Designing a minibinder against an HRDC domain-containing protein

The target is an HRDC domain-containing protein from Candidatus Accumulibacter, or possibly one domain of it: MPDGLKADQGSARRIDYREVLNEADFAVFAELRSLRKTIADAEGVAQYAEFTNEQLANLVRGRVSTLDALGKIEGVGPARLERYAARFLAVLQPALAAG

The starting design is an 84-residue helical minibinder: SYKALVKDVEKAIENNKGDQFYLQVYVEDYIAKFLKEMEKAGKKSAKLKALEKAYAEFFDVTDDDEKAAKAAKKVLAALKKVVS

Folding the sequences together gives this model.
């Protein structure tokens, strides 16, 4: 039904989260966003300085559950890994195993 | 220029104002990309800090679609001041 397809294809620069996150992945993604906000509030840092939505979605869709795999995510450097990785992996590991 | 960015954020708000979760997600993608570009360019200003603050407040609205849409419009206004 592409009656608006050309117009609906106007934003190639964003992820279509409604299409790429199934129900289980959505739940994990929401948990990661909640953790990110909790850390941001506690530490007084911007949420995007931790991980972006695209990075969080890639963690879930890529089934990232190890420090090494997390370090391979684009835009994630050693300082961010040292500061945040353990807390995010603690959520990812059980959540991805349950799904 | 950033006129396209402003229009894209406006569109994200209009397309998602009935769903606070996706409103946050889609608006963030544009704002996060912009803020990363500013960081990479070494840009710092009171207007950028105001945008970051409006954006943080926008994330505090998780259970009310109308309040979330209003907060998203404040993010848009702050973005416009940065790029004007």
């Amino acid at each position: 039904m592409p009656d608006g397809l050309k117009a609906d294809q106007g934003s190639a620069r964003r992820i279509d989260y409604r299409e790429v996150l199934n129900e289980a992945d959505f739940a994990v993604f929401a948990e990661l966003r909640s953790l990110r906000k909790t850390i941001a509030d506690a530490e007084g840092v911007a949420q995007y300085a931790e991980f972006t939505n695209e990075q969080l979605a890639n963690l879930v869709r890529g089934r990232v559950s190890t420090l090494d795999a997390l370090g391979k995510i684009e835009g994630v450097g050693p300082a961010r890994l040292e500061r945040y990785a353990a807390r995010f992996l603690a959520v990812l590991q059980p959540a991805l195993a349950a799904g | 220029s950033y006129k396209a960015l402003v229009k894209d954020v406006e569109k994200a708000i209009e397309n998602n104002k009935g769903d606070q979760f996706y409103l946050q997600v889609y608006v963030e993608d544009y704002i996060a990309k912009f803020l990363k570009e500013m960081e990479k360019a070494g840009k710092k200003s009171a207007k950028l800090k105001a945008l970051e603050k409006a954006y943080a407040e926008f994330f505090d609205v998780t259970d009310d679609d109308e309040k979330a849409a209003k907060a998203a419009k404040k993010v848009l206004a702050a973005l416009k001041k940065v790029v004007s």

All structures and outcomes here are computed predictions, plausible but untested by experiment.

The binder rests mainly on its second helix. There, Phe21, Tyr22 and Val25 cover an aromatic patch formed by target Tyr17, Phe26 and Phe29. Binder Gln24, Tyr26, Glu28 and Asp29 make polar contacts, while Ala32 and Lys36 lie against target Tyr48. The first and third helices also reach the target. Each variant makes replacements in the working design, the best binder so far.

1. Problem: Binder Glu28 forms salt bridges with target Arg33 and Arg36 and hydrogen-bonds to Asn53, while binder Asp60 pairs with target Lys37. What do E28L and D60E do? Solution: They are predicted to impair binding severely, leaving no reliable pose, and are discarded. Leucine's inability to pair with the arginines is the likelier cause, since D60E preserves its charge.

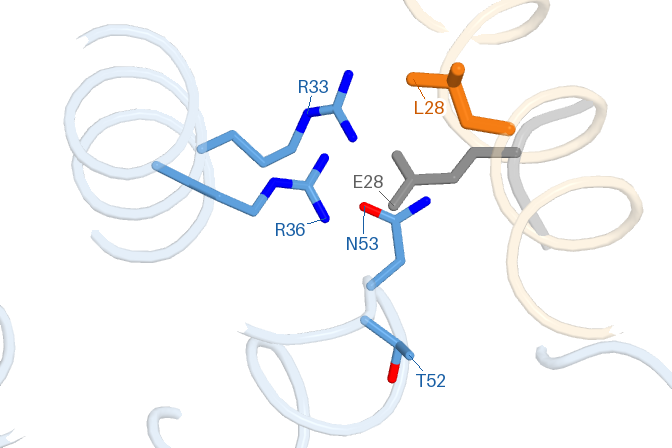
E28L overlaid on the earlier pose, with the old side chain gray, the new one orange, and target residues including Arg33 and Arg36 blue. In every panel, a dashed line is a polar contact in that particular model; the text counts only contacts that most of the models share.

2. Problem: Binder Tyr26 hydrogen-bonds to target Asp16 and the backbone of Tyr17 and Arg18, and binder Phe59 contacts target Gln47. What follows from Y26F and F59M, with D8Q and E52D off the interface? Solution: Predicted binding is about the same, so the working design stays. The new phenylalanine packs against target Asp16 and Arg18, and the methionine only grazes the target. Added packing elsewhere may offset the lost hydrogen bonds.

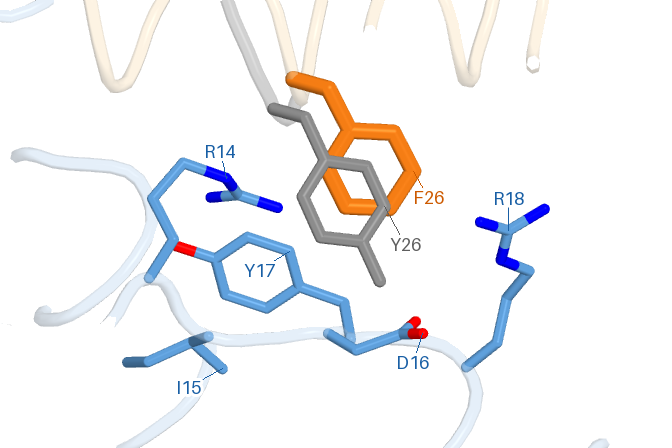
Y26F beside target Asp16, Tyr17 and Arg18.

3. Problem: Binder Tyr22 lies against target Tyr17, Arg18 and Phe26, and binder Lys36 against target Tyr48. How do Y22V and K36Y fare, with A4Q and E52R at noncontacting positions? Solution: This variant is predicted to impair binding and is dropped. The new tyrosine still meets target Tyr48, but valine reaches only Arg18 and the pose shifts, suggesting that it is too small for the aromatic patch.

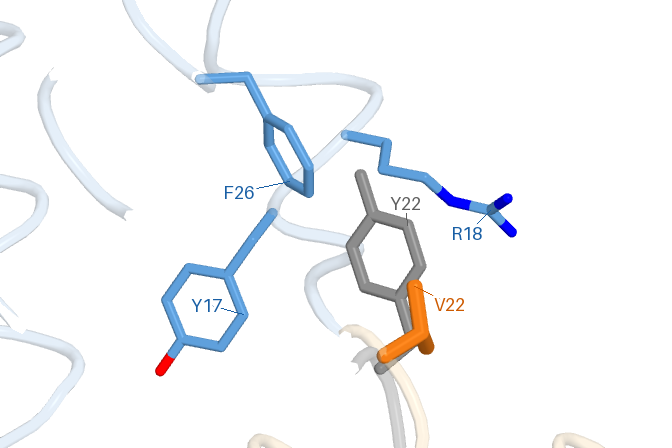
Y22V beside target Tyr17, Arg18 and Phe26.

4. Problem: What if Y22W enlarges the ring on that patch and E28Q neutralizes the partner of target Arg33 and Arg36, alongside D8Q and E52F off the interface? Solution: The set is predicted to impair binding greatly and is rejected. No dependable pose emerges, so lost charge and crowding by tryptophan both remain possible causes.

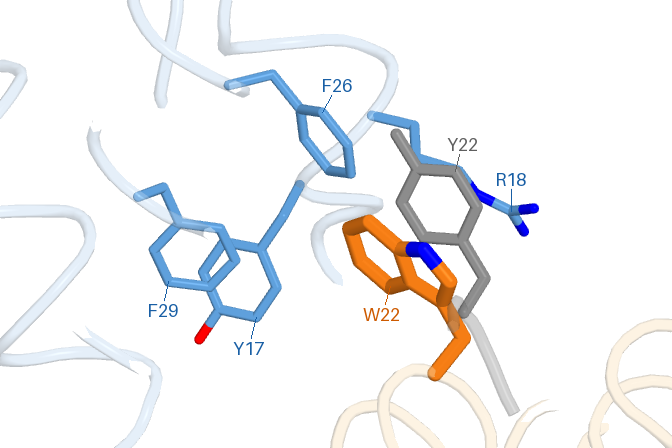
Y22W among target Tyr17, Arg18, Phe26 and Phe29.

5. Problem: E28M and D60I put hydrophobic side chains where acids meet target Arg33, Arg36 and Lys37. What happens? Solution: Predicted binding is sharply impaired, with no settled pose, and neither is kept. These positive target residues probably need negative partners.

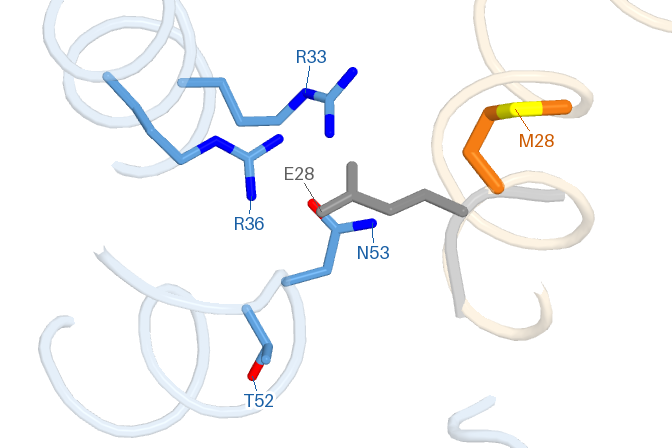
E28M overlaid on the earlier pose, near target Arg33, Arg36 and Asn53.

6. Problem: Y26W replaces the hydrogen-bond partner of target Asp16, F59W the ring on target Gln47, and L35V a leucine grazing target Tyr48. With D8E off the interface, what results? Solution: The variant is predicted to impair binding and is set aside. Binder Trp26 contacts target Arg14 and Asp16, and binder Trp59 meets target Lys37 and Gln47. Bulk may matter more than lost hydrogen bonds, since the Y26F variant tolerates their loss.

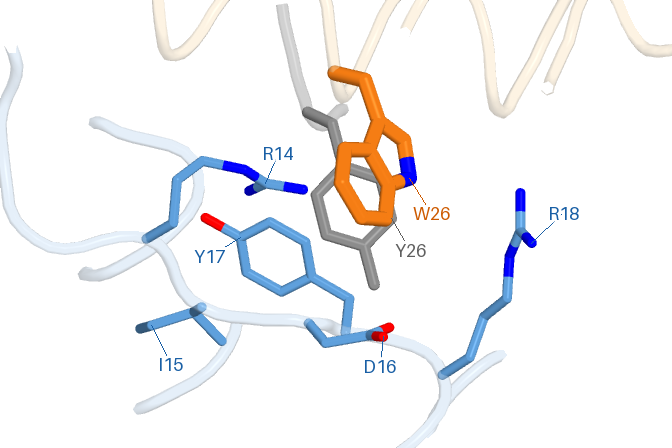
Y26W beside target Arg14, Asp16 and Tyr17.

7. Problem: Binder Asp29 hydrogen-bonds to target Tyr17 and Asn53, and binder Phe59 rests on target Gln47. What do D29F and F59E do? Solution: They are predicted to impair binding heavily and are dropped. The binder cannot be placed reliably, perhaps because a bulky nonpolar ring now occupies a small polar site.

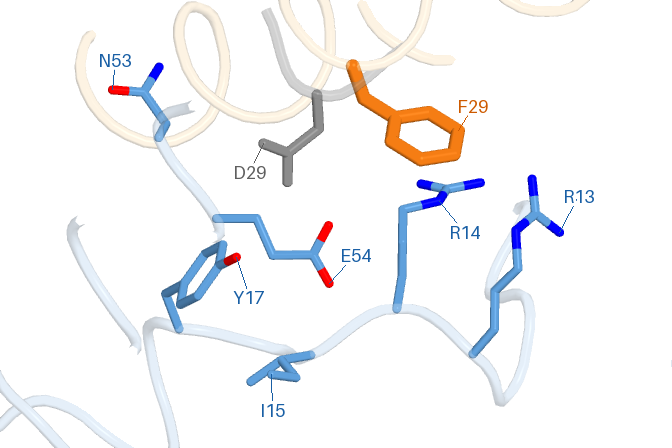
D29F near target Tyr17 and Asn53.

8. Problem: Binder Tyr22 covers the aromatic patch, and binder Tyr30 leans on target Arg13 and Arg14. How do Y22H and Y30Q fare? Solution: Predicted binding hardly changes, and the working design stands. Histidine retains target Arg18 and Phe26, so a smaller ring seems adequate. Glutamine makes no lasting contact, suggesting that the ring at binder position 30 is dispensable.

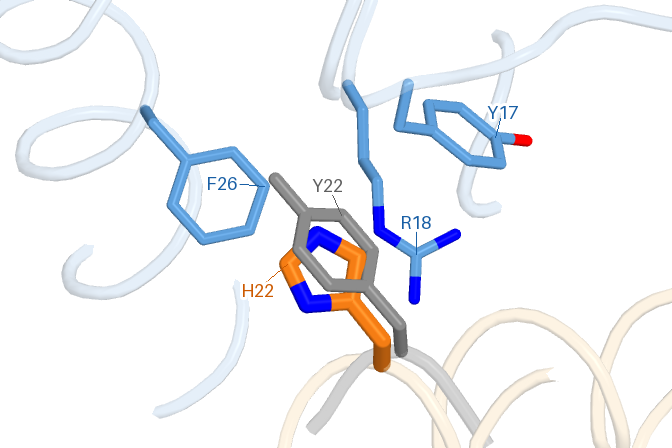
Y22H beside target Tyr17, Arg18 and Phe26.

9. Problem: Binder Asp19, in a loop, brushes target Arg18, which binder Tyr22 also touches. What comes of D19Y with Y22Q? Solution: The pair is predicted to impair binding severely and is discarded, lacking a credible pose. Losing the ring at position 22 would fit the valine result, though the added loop tyrosine may also interfere.

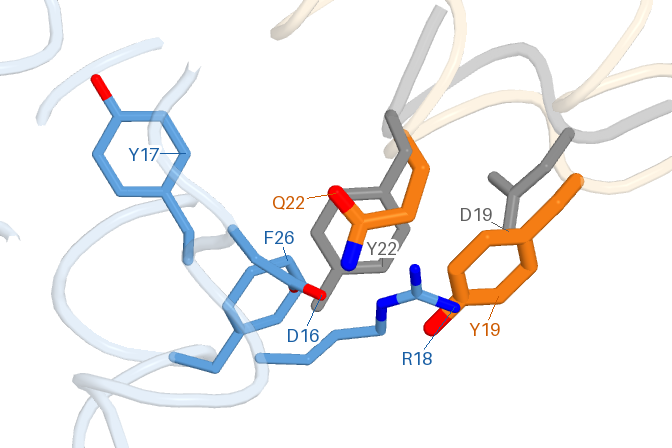
Y22Q and D19Y near target Asp16, Arg18 and Phe26.

10. Problem: F59L shrinks the side chain on target Gln47, and D63G alters a noncontacting loop residue. What is the effect? Solution: Together they are predicted to improve binding, and both enter the working design. Leucine only skims target Lys37 and Gln47, while binder Glu39 gains a hydrogen bond to target Tyr48. Less bulk or a more flexible loop may let the helices settle.

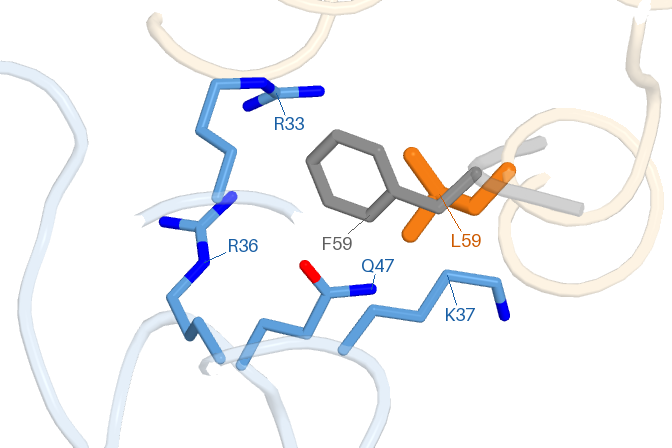
F59L near target Lys37 and Gln47.

11. Problem: Binder Phe21 spans target Phe26, Phe29, Ala30 and Arg33, whereas binder Tyr55 has no stable contact. What do F21L and Y55H do? Solution: They are predicted to improve binding and are carried forward. Leucine keeps only target Phe26, but the pose shifts, bringing binder His55, Glu28 and Leu59 against target Tyr48. That packing may outweigh the hydrogen bonds lost by binder Gln24 and Glu39.

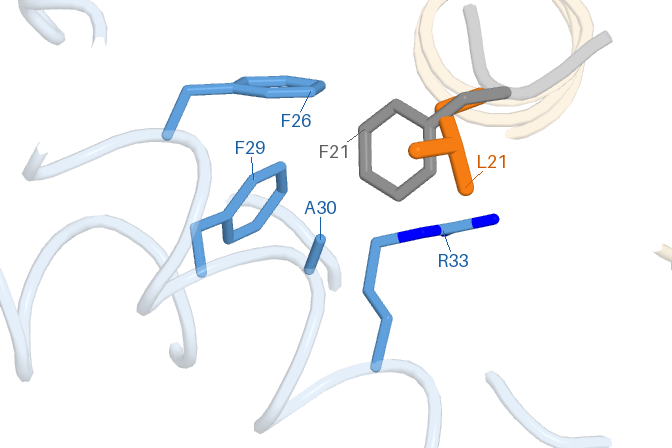
F21L beside target Phe26, Phe29, Ala30 and Arg33.

12. Problem: E28K and D29N change the acids bonded to target Arg33, Arg36, Tyr17 and Asn53, while A32G and L35M change neighbors of target Tyr48. What follows? Solution: Modelled binding is greatly impaired, no clear pose remains, and the variant is rejected. Repulsion between lysine and the arginines is a plausible cause, and glycine may also weaken the helix.

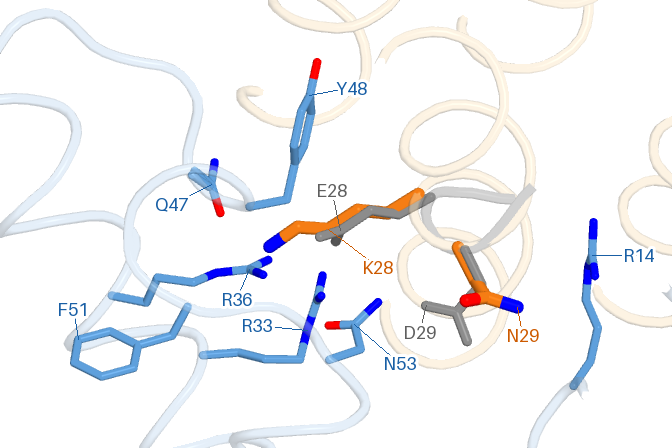
E28K and D29N overlaid on the earlier pose, near target Arg33, Arg36 and Asn53.

13. Problem: Binder Val25 nestles among target Tyr17, Phe29 and Arg33. How does V25I fare, with A4E and A56K at noncontacting positions? Solution: This variant is predicted to improve binding and becomes the working design. Isoleucine keeps those contacts and a backbone hydrogen bond to target Asn53, and adds packing against target Phe26 and Asn53. Its extra carbon probably fills spare room, although binder Lys56, just reaching target Asp41, could contribute.

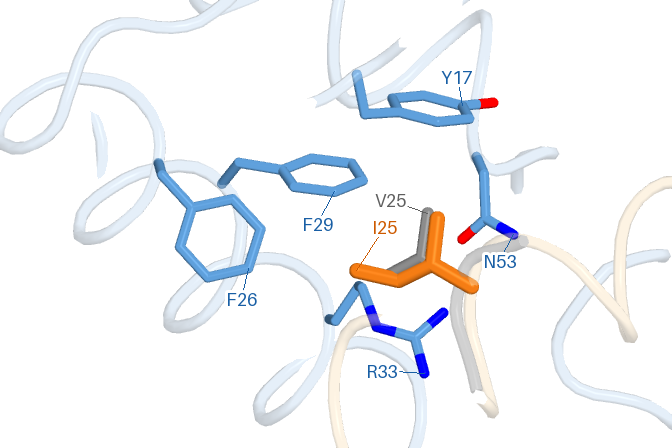
V25I among target Tyr17, Phe26, Phe29, Arg33 and Asn53.

14. Problem: Binder Leu35 grazes target Tyr48, while binder Lys36 lies against it and now hydrogen-bonds to its backbone. What do L35I and K36F do? Solution: Predicted binding stays level, and neither is adopted. Isoleucine remains marginal, and phenylalanine leaves Tyr48 for target Met1, Leu5 and Lys6, apparently an even trade.

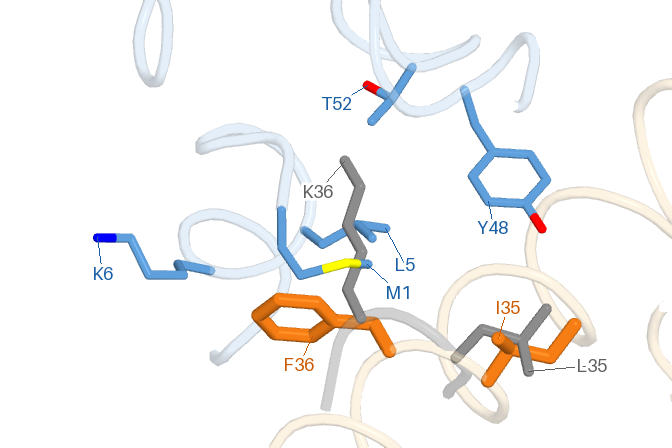
K36F and L35I near target Met1, Leu5, Lys6 and Tyr48.

15. Problem: Y26D replaces the tyrosine bonded to target Asp16, and E28Y the glutamate paired with target Arg33 and Arg36. What results? Solution: The pair is predicted to impair binding drastically and is dropped. No trustworthy pose forms, plausibly because the salt bridges vanish and the new aspartate repels target Asp16.

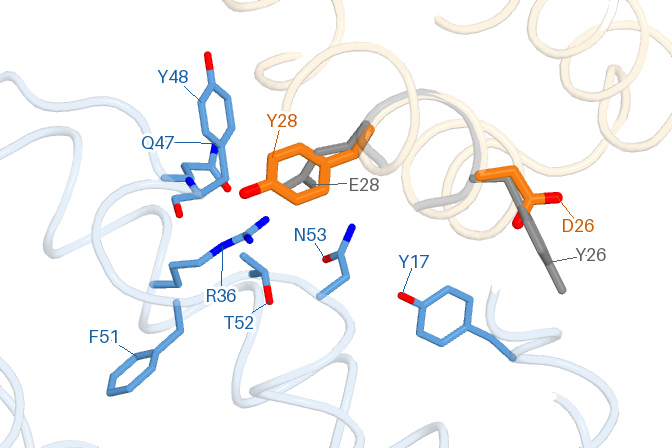
Y26D and E28Y overlaid on the earlier pose, near target Tyr17, Arg36 and Tyr48.

16. Problem: Binder Tyr30 touches target Arg14, binder Lys36 holds target Tyr48, and binder Asn15 brushes target Arg18. What about Y30E, K36M and N15K, plus A71K off the interface? Solution: They are predicted to improve binding, and all are kept. Binder Glu30 forms a salt bridge with target Arg14, and binder Met36 and Leu35 pack against target Tyr48. The new lysines add no contacts, so charge pairing and hydrophobic packing are the likelier contributors.

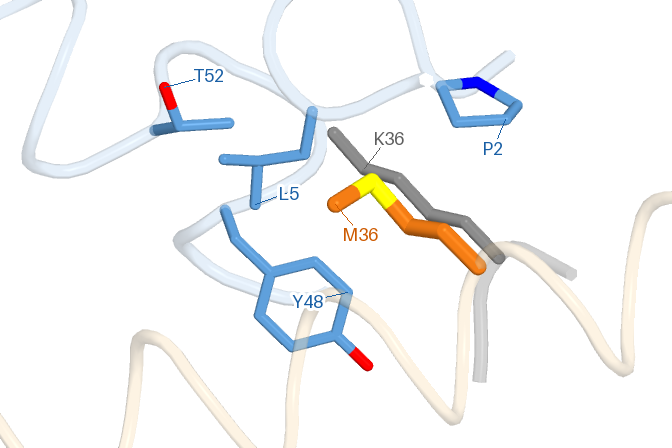
K36M near target Leu5, Tyr48 and Thr52.

17. Problem: E28R reverses the charge facing target Arg33 and Arg36, and M36Q makes the side chain on target Tyr48 polar. What happens? Solution: The variant is predicted to impair binding severely and is discarded. It finds no convincing pose, probably because arginine now faces arginines.

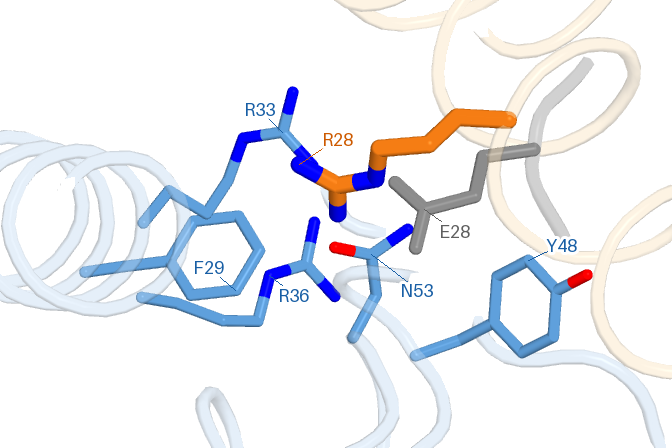
E28R overlaid on the earlier pose, near target Arg33 and Arg36.

18. Problem: E28K changes the same salt-bridging position, A32L enlarges the residue on target Tyr48, and L59S shortens one skimming target Lys37 and Gln47. With K40R off the interface, how does this fare? Solution: Predicted binding is greatly impaired, without a reliable pose, so the working design stays. Charge repulsion again seems likely, perhaps compounded by crowding at target Tyr48.

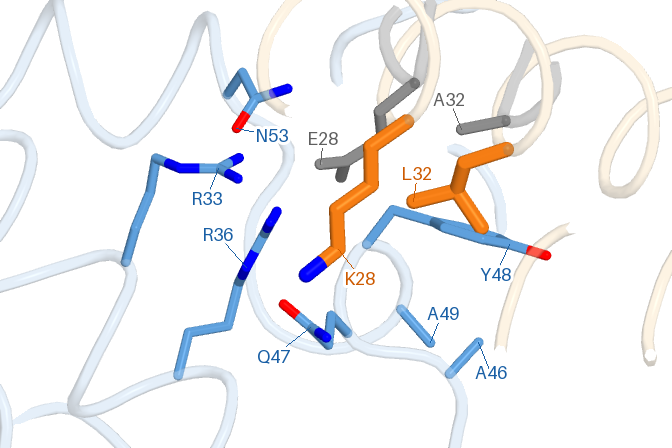
E28K and A32L overlaid on the earlier pose, near target Arg33, Arg36 and Tyr48.

The best design combines variants 10, 11, 13 and 16 and is predicted, with a confidently modelled interface, to bind far better than the start: SYKELVKDVEKAIEKNKGDQLYLQIYVEDEIAKFLMEMEKAGKKSAKLKALEKAHKEFLDVTGDDEKAAKKAKKVLAALKKVVS

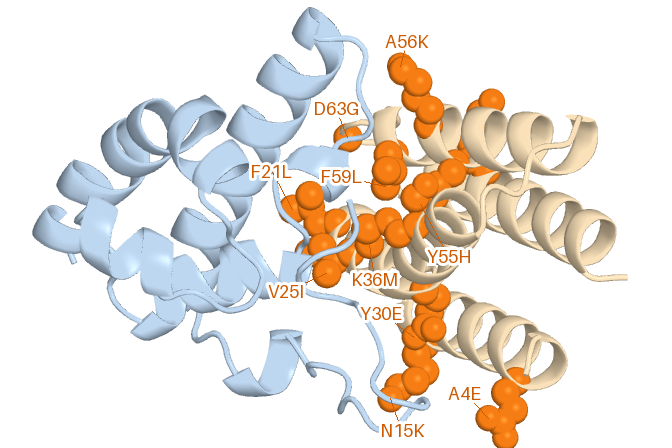
The final complex, with the target pale blue, the binder pale orange and side chains that differ from the start as orange spheres.

The predictions favor a helix that presents acids to this target's polar sites. Binder Glu28 pairs with target Arg33 and Arg36, and every variant replacing it fares far worse, though always alongside other replacements. Binder Asp29 hydrogen-bonds to target Tyr17 and Asn53. Farther out, binder Asp8 and Glu30 pair with target Arg14, and binder Asp60 with target Lys37.

Over the aromatic patch, the favored binder has Leu21, Ile25 and a tyrosine or histidine ring at position 22, with tyrosine or phenylalanine nearby at 26. Around target Tyr48, it offers small Ala32, hydrophobic Leu35 and Met36, and His55. Although grouped replacements leave individual effects uncertain, the predictions argue against neutral or positive residues at binder position 28, a bulky ring at 29, tryptophan or aspartate at 26, and removing the ring at 22.